Researcher: The target is a DUF4145 domain-containing protein from Weeksellaceae, possibly just one domain of it.

Target sequence: MPSKFLFLKNLYPELFNCARLAETLYYIDASSSISKSRLFCEKLVGLIAGFESEDISHLNQHDAIQYLNNHEILPDTITDIFHVVRKSGNRASHNGYNKSDEALFILKKYLVWLSGFLKLTKKIPLKTLSMNYRPINLMRK

Starting design, a 69-residue minibinder: QKSPLYNIFQYLVEYYSILEEAEEAAESGDDSDDSEEYSERLERLKEDFDEFVESLGGDELGDEFWDSL

A model of the two together, with the target as the first chain:
């Protein structure tokens, strides 16, 4: 079964690798899958900040997400998604909670919704998103 | 003033929310009348979003894009 995130491979290879690994691992190694989903979101937040030429490199993930929300770059719904993923994986598995279910939920909903943004960036000239866009530097970080 | 990215995210959130509402309605086994309402909302959203994308210098997205989403 090909990856849901294959469309990322050429333009956003680091994001693709995170999403592909999260997708591969969710049933086998849920903790690693969630870690890859969290890394995906960290890289995506950095990419979004880069589109707006905002330097968030000195901020932890919580403060970076809030910074983008406070500057009206992220609407509240997307901000909430990033925070859910940031906080994911901290709970031990038990009968009422399964970490593989958490890993899968993050993949099927949150990474899919966030990747829709990335599909769209293929259709809009990146210069029109921000005058100061610097994609090469952001992708290497 | 809101970033163009903010508006892009809002359109995507609305798109996925409509799809979830339509899926939930279909799974309840209830109502074909609601399917026309959801279809009309989606078509209006796609039109509004295409106009927004064109205002940024992009091209219309087309059915292939929406189907991939």

How does the binder sit?

Modeller: Its first helix lays Leu5, Ile8, Phe9 and Leu12 across a hydrophobic patch around the target's Phe117. The other two helices and their connecting loop cover the target's Lys119, Leu120, Lys123 and Ile124. All structures and effects here come from prediction, and none is measured.

Researcher: The first step puts glutamine in place of the binder's Val13 and phenylalanine in place of Tyr16. Is that a downgrade?

Modeller: Yes, a predicted downgrade. Val13 touches the target's Thr77 and Ile78, whereas glutamine hydrogen-bonds to Thr77 and loses Ile78. Phenylalanine keeps the contact with the target's Trp113, so the lost hydrophobic contact is the likelier cost.

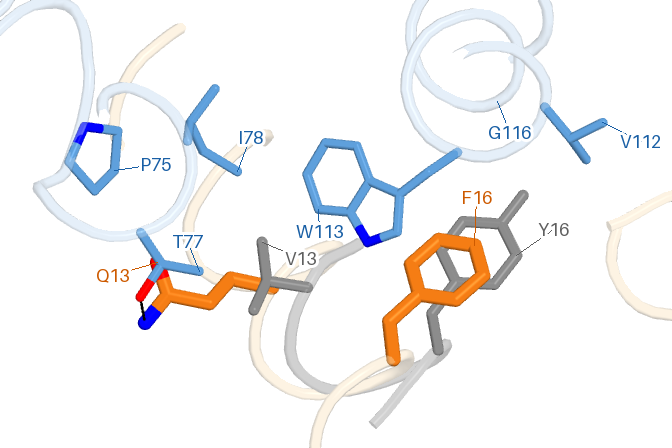
Val13 to glutamine and Tyr16 to phenylalanine near the target's Thr77, Ile78 and Trp113, with old side chains gray, new ones orange and target residues blue. Here and below, any dashes link polar atoms that lie close in one sampled model; some don't hold up in repeat predictions, and the text doesn't count them.

Researcher: With asparagine in place of Val53 and aspartate in place of Leu56, how well does it bind?

Modeller: About as well as before, by prediction. Both give up contact with the target's Ile124, but Asn53 hydrogen-bonds to the target's Lys123 backbone and the binder's Phe49 reaches Ile124, perhaps compensating.

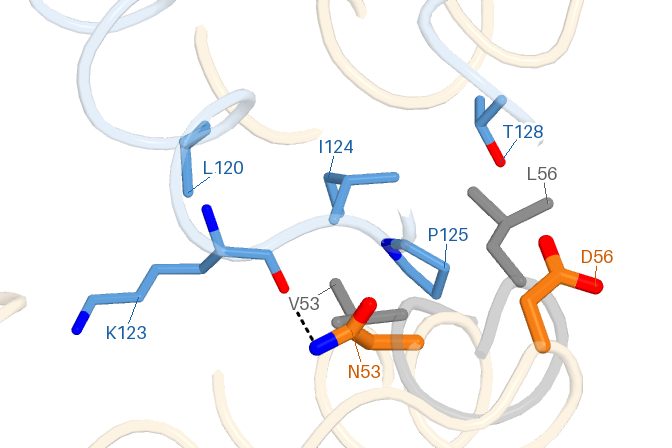
Leu56 to aspartate and Val53 to asparagine beside the target's Lys123, Ile124 and Thr128.

Researcher: If I introduce arginine in place of Lys2 and glutamine in place of Glu20, does binding go down?

Modeller: No, it is expected to hold steady. The salt bridge to the target's Glu72 goes, and the one to its Lys109 becomes a hydrogen bond. Neither charge pair seems essential.

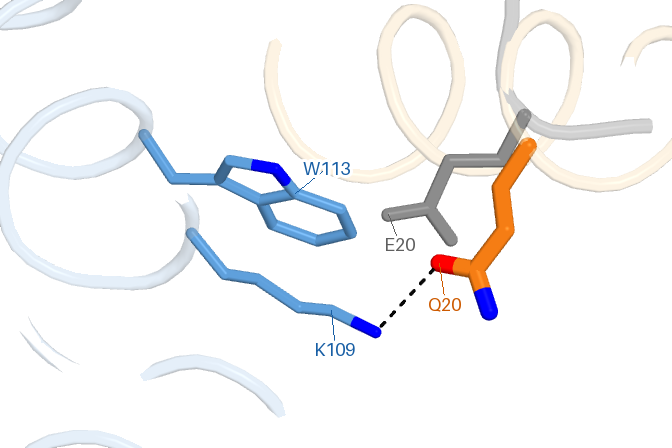
Glu20 to glutamine beside the target's Lys109 and Trp113.

Researcher: Do tyrosine in place of Gly57 and histidine in place of Leu69 weaken the interaction?

Modeller: Yes, the modelled interaction weakens. Tyrosine gains hydrogen bonds to the target's backbone at Lys123 and Ile124. However, histidine loses leucine's contacts with the target's Gly116 and Lys119, and the binder's Phe65 leaves Lys119 and Leu120. Those losses may outweigh the new bonds.

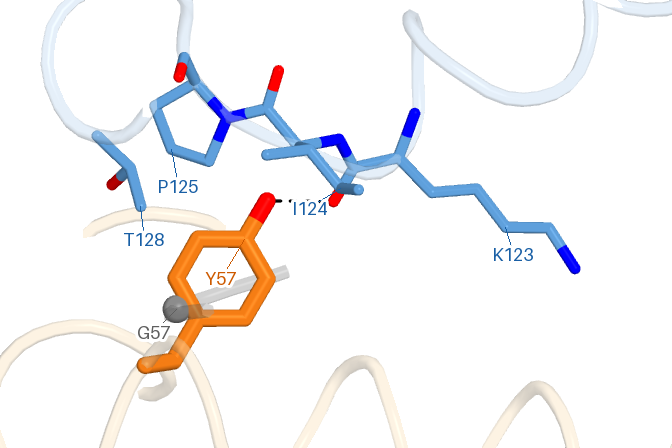
Gly57 to tyrosine beside the target's Lys123, Ile124 and Pro125.

Researcher: Should histidine in place of Tyr6, with aspartate in place of Glu20, count as a downgrade?

Modeller: No, the prediction is a lateral move. Histidine's ring still covers the target's Glu72 to Pro75, though a backbone hydrogen bond to Ile73 goes. The shorter aspartate loses the target's Trp113 but still pairs with its Lys109.

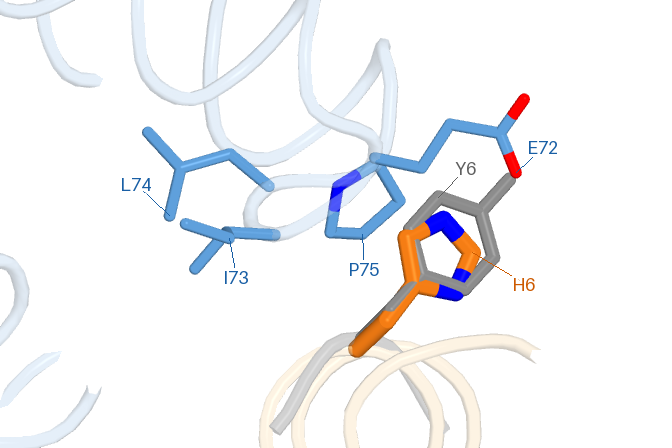
Tyr6 to histidine along the target's Glu72, Ile73, Leu74 and Pro75.

Researcher: How does it bind with arginine in place of Lys2 and tyrosine in place of Gly57?

Modeller: Probably as well as before, the predictions say. Arginine touches the target's Glu72 without a salt bridge, and tyrosine now reaches its Thr128, Leu129 and Tyr133. That casts suspicion on His69 in the earlier pairing, although the tyrosine sits differently here.

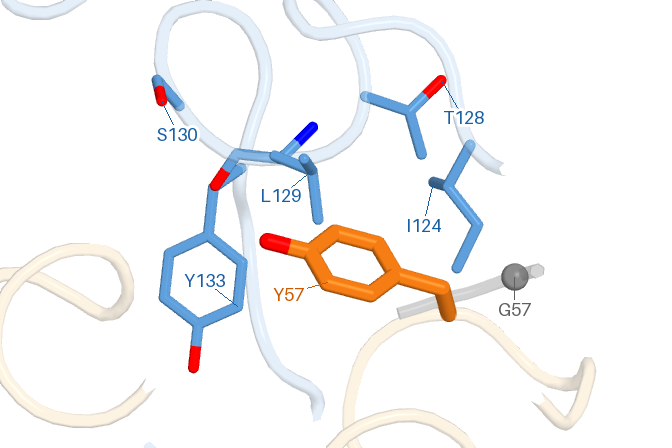
Gly57 to tyrosine near the target's Ile124, Thr128, Leu129 and Tyr133.

Researcher: With isoleucine in place of Tyr6 and tryptophan in place of Ile8, does binding drop?

Modeller: Yes, predicted binding drops. Isoleucine keeps tyrosine's neighbours but loses the same backbone bond that histidine lost without harm. Tryptophan retains the target's Phe117 and Leu120 and adds Gly116 and a hydrogen bond. The contacts don't explain the decline, though tryptophan's bulk or the missing ring at position 6 might.

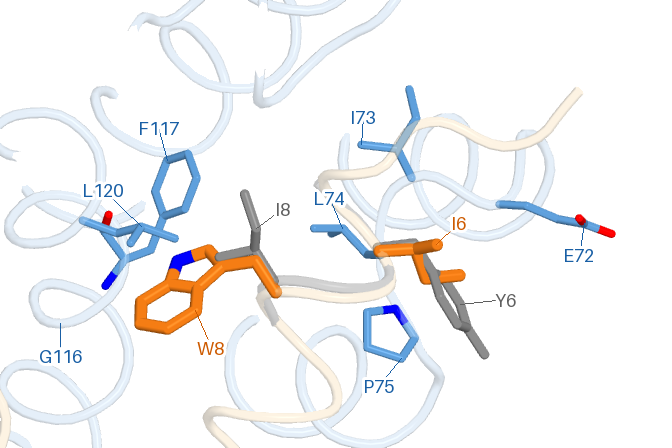
Tyr6 to isoleucine and Ile8 to tryptophan near the target's Ile73, Pro75, Phe117 and Leu120.

Researcher: Is the interaction weakened by leucine in place of Gln1 and phenylalanine in place of Tyr16?

Modeller: No, the computed interaction is essentially unaffected. Leucine makes no lasting contact, and phenylalanine rests against the target's Trp113 as tyrosine does. The hydroxyl looks dispensable, which points to Gln13 as the trouble in the first step.

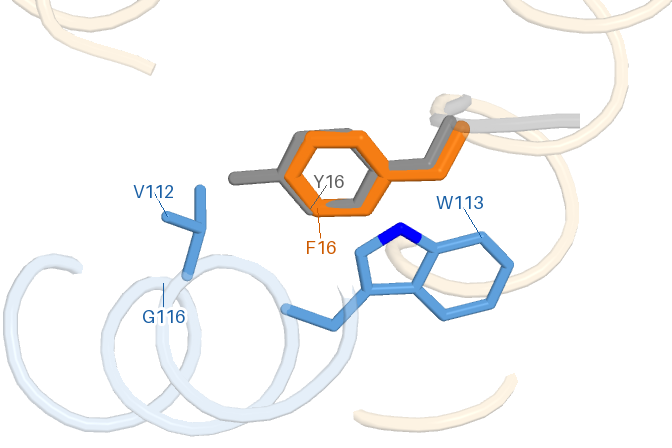
Tyr16 to phenylalanine near the target's Val112, Trp113 and Gly116.

Researcher: Is phenylalanine in place of Leu5, with serine in place of Leu61, a downgrade?

Modeller: No, it is predicted to be about level. The larger ring adds the target's Ile48, Thr121 and Leu129, while the small serine loses its Leu120 and only grazes Lys123. Gain and loss may cancel. The starting design remains the running best.

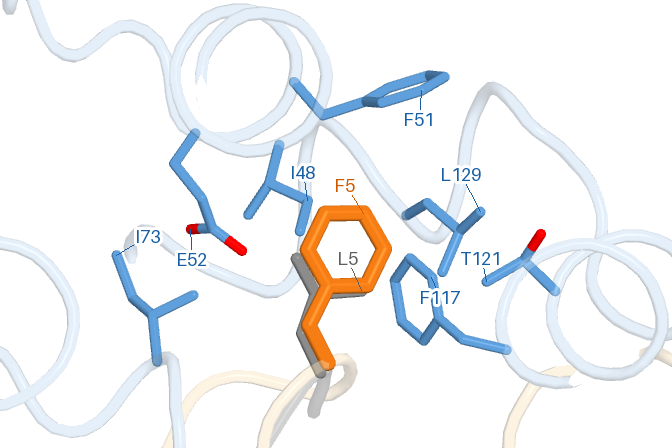
Leu5 to phenylalanine among the target's Ile48, Phe51, Ile73, Phe117 and Leu129.

Researcher: After phenylalanine in place of Tyr16 and threonine in place of Ser17, how well does it bind?

Modeller: Better than before, by prediction, so both mutations enter the running best. Phe16 touches the target's Val112 as well as Trp113, and the binder's Asp59 gains a backbone hydrogen bond with the target's Lys123. Threonine, like serine, only brushes Trp113. Since Phe16 brings no gain alongside Leu1, threonine or the combination may matter.

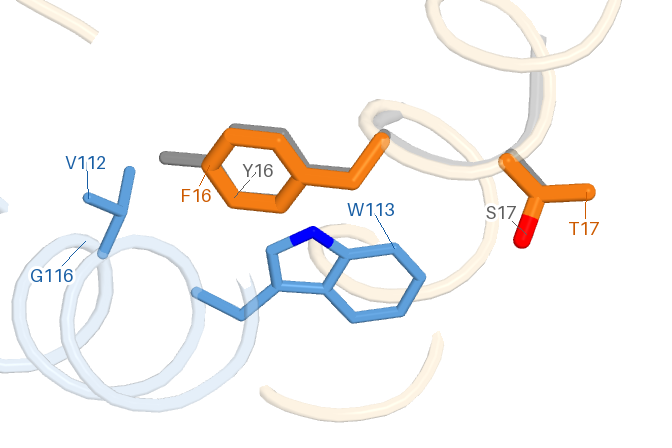
Tyr16 to phenylalanine and Ser17 to threonine near the target's Val112 and Trp113.

Researcher: If I introduce tyrosine in place of Phe9 and lysine in place of Leu12, does binding go down?

Modeller: Yes, predicted binding falls sharply. Tyrosine hydrogen-bonds to the target's Leu114 backbone but loses its Ile48. Lysine abandons the target's Gly116, Phe117 and Leu120, touching only Trp113. A hydroxyl and a charge probably suit this oily patch poorly, though their effects can't be separated.

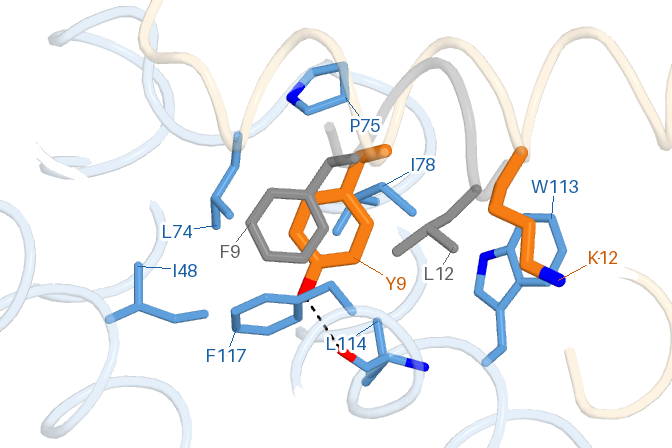
Phe9 to tyrosine and Leu12 to lysine near the target's Ile48, Trp113, Leu114 and Phe117.

Researcher: Do serine in place of Gln1 and methionine in place of Phe49 weaken the interaction?

Modeller: No, the modelled interaction tightens, and both are carried forward. Serine has no stable target contact, and methionine has less with the target's Leu120 than phenylalanine does. The binder's Phe65 regains the target's Lys123, but the contacts offer no clear explanation.

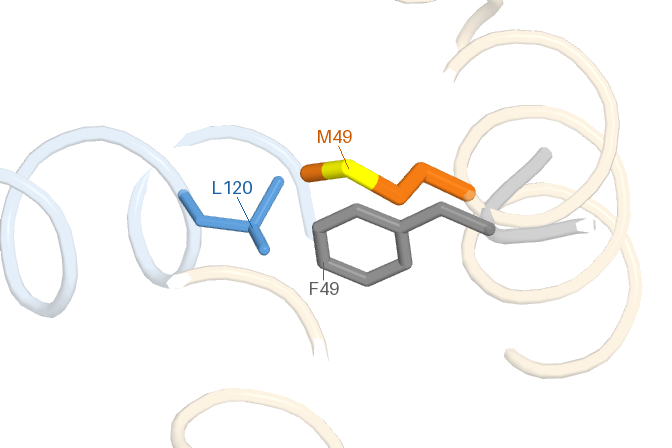
Phe49 to methionine beside the target's Leu120.

Researcher: Should methionine in place of Phe9, with asparagine in place of Gly58, be considered a downgrade?

Modeller: Yes, a large predicted downgrade. Methionine keeps phenylalanine's neighbours, yet the binder's Leu5 loses the target's Ile73 and its Ile8 loses Phe117. Asparagine settles against the target's Ile124. A rigid ring may anchor the helix better than a flexible chain, or the loop may need glycine's freedom.

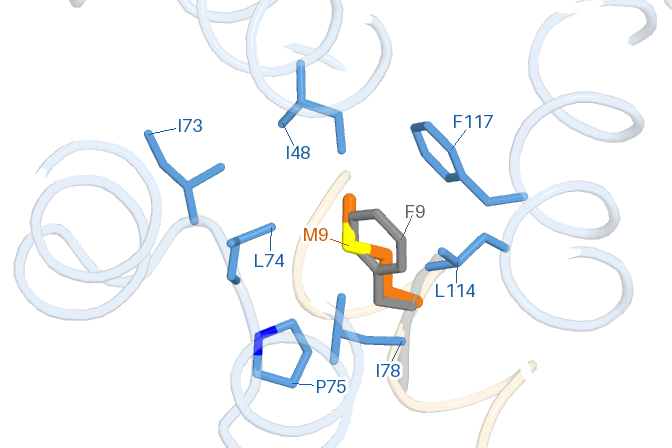
Phe9 to methionine among the target's Ile48, Leu74, Pro75, Ile78 and Phe117.

Researcher: How well does it bind with tyrosine in place of Asn7 and isoleucine in place of Leu12?

Modeller: The prediction is better than before, and both join the running best. Isoleucine keeps the target's Gly116 and Phe117 and adds Trp113 and Leu120, so its branched shape may fit the patch more closely. Neither residue at position 7 contacts the target consistently, but a contribution from tyrosine can't be excluded.

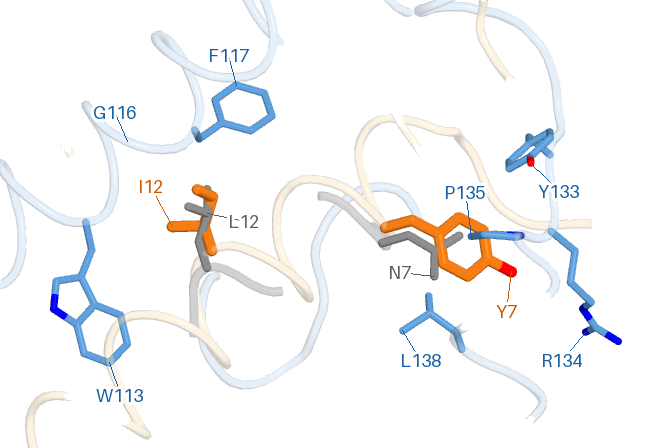
Leu12 to isoleucine and Asn7 to tyrosine, with the target's Trp113, Gly116, Phe117 and Tyr133.

Researcher: With phenylalanine in place of Leu61 and isoleucine in place of Phe65, does binding go down?

Modeller: Yes, it is expected to drop. Phe61 keeps leucine's contacts, but the smaller Ile65 loses the target's Lys119 and Leu120, retaining only Lys123. A broad ring plausibly covers that leucine and the lysines' hydrocarbon stems better.

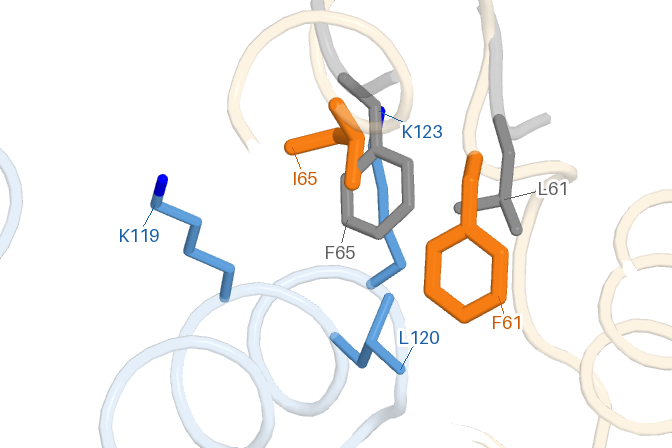
Phe65 to isoleucine and Leu61 to phenylalanine beside the target's Lys119, Leu120 and Lys123.

Researcher: Do aspartate in place of Glu20 and proline in place of Ser35 weaken the interaction?

Modeller: No, the predicted interaction is much the same. Aspartate again keeps the salt bridge to the target's Lys109 while losing Trp113, and position 35 lies outside the interface.

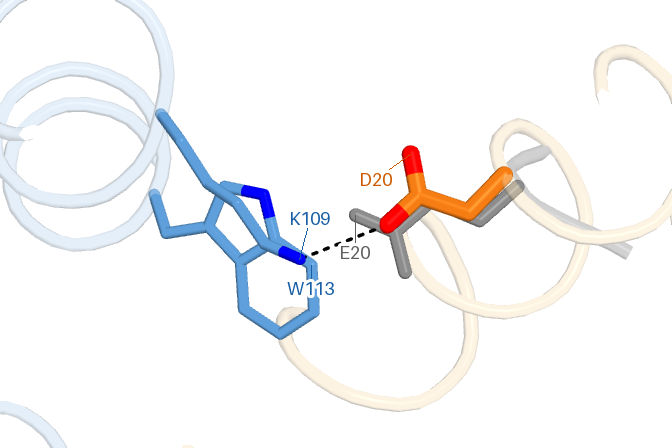
Glu20 to aspartate beside the target's Lys109 and Trp113.

Researcher: Is glutamate in place of both Ala26 and Asp59 a downgrade?

Modeller: No, a lateral move in the prediction. Position 26 stays clear of the target. Glu59 loses the backbone hydrogen bond with the target's Lys123, so that bond appears optional.

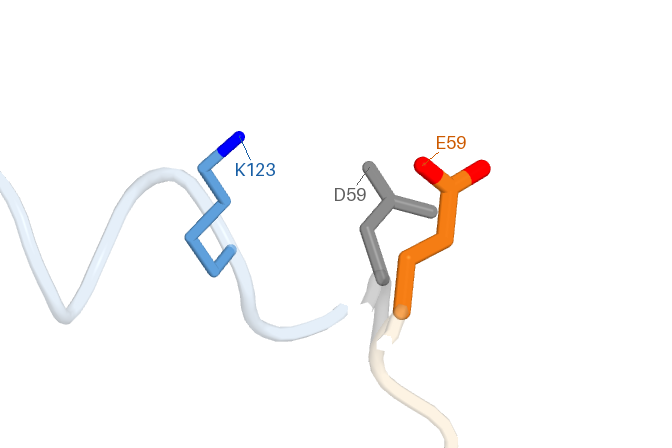
Asp59 to glutamate beside the target's Lys123.

Researcher: After tryptophan in place of Phe9 and glutamate in place of Leu69, how well does it bind?

Modeller: Less well than before, by prediction. Tryptophan adds the target's Leu114, but the binder's Ile12 loses Trp113, perhaps through crowding. Glu69 trades contact with the target's Gly116 for a backbone hydrogen bond to its Lys4. Either mutation could be responsible.

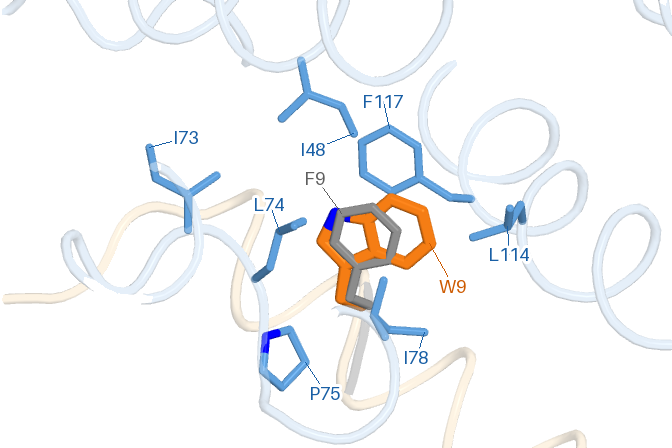
Phe9 to tryptophan among the target's Ile48, Ile78, Leu114 and Phe117.

Researcher: Which design is best overall?

Modeller: The one carrying Ser1, Tyr7, Ile12, Phe16, Thr17 and Met49. It is predicted to bind far better than the start, with a confidently modelled interface.

Final design: SKSPLYYIFQYIVEYFTILEEAEEAAESGDDSDDSEEYSERLERLKEDMDEFVESLGGDELGDEFWDSL

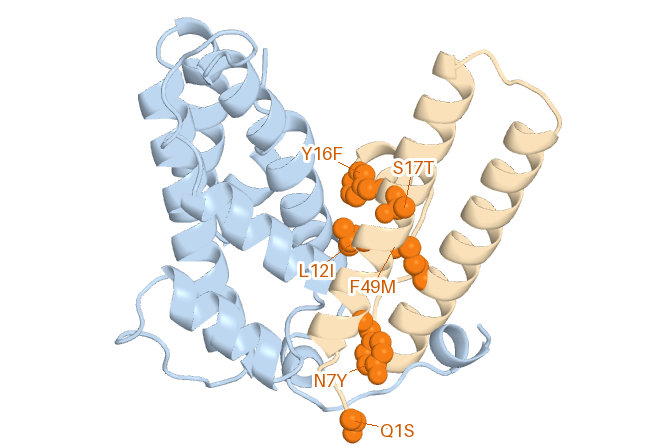
The final complex, with the target pale blue, the binder pale orange and the side chains that differ from the start as orange spheres.

Researcher: What does this target want from a binder?

Modeller: The predictions favor a hydrophobic face on the binder's first helix: Leu5, Ile8, Phe9 and Ile12 around the target's Phe117, Val13 against its Ile78, and rings at positions 6 and 16 against its Pro75 and Trp113. On the flank, they favor the binder's Phe65 over the target's Lys119 and Leu120, with Leu69 by its Gly116. The salt bridges from binder positions 2 and 20 look negotiable.

The predictions disfavor polar side chains at binder positions 12, 13 and 69, tryptophan at 8, and a smaller residue at 65. Every replacement of Phe9 comes with weaker predicted binding, so it is worth keeping. These mutations all come in pairs, which makes individual blame an inference, but new hydrogen bonds repeatedly fail to improve a design that gives up hydrophobic contact.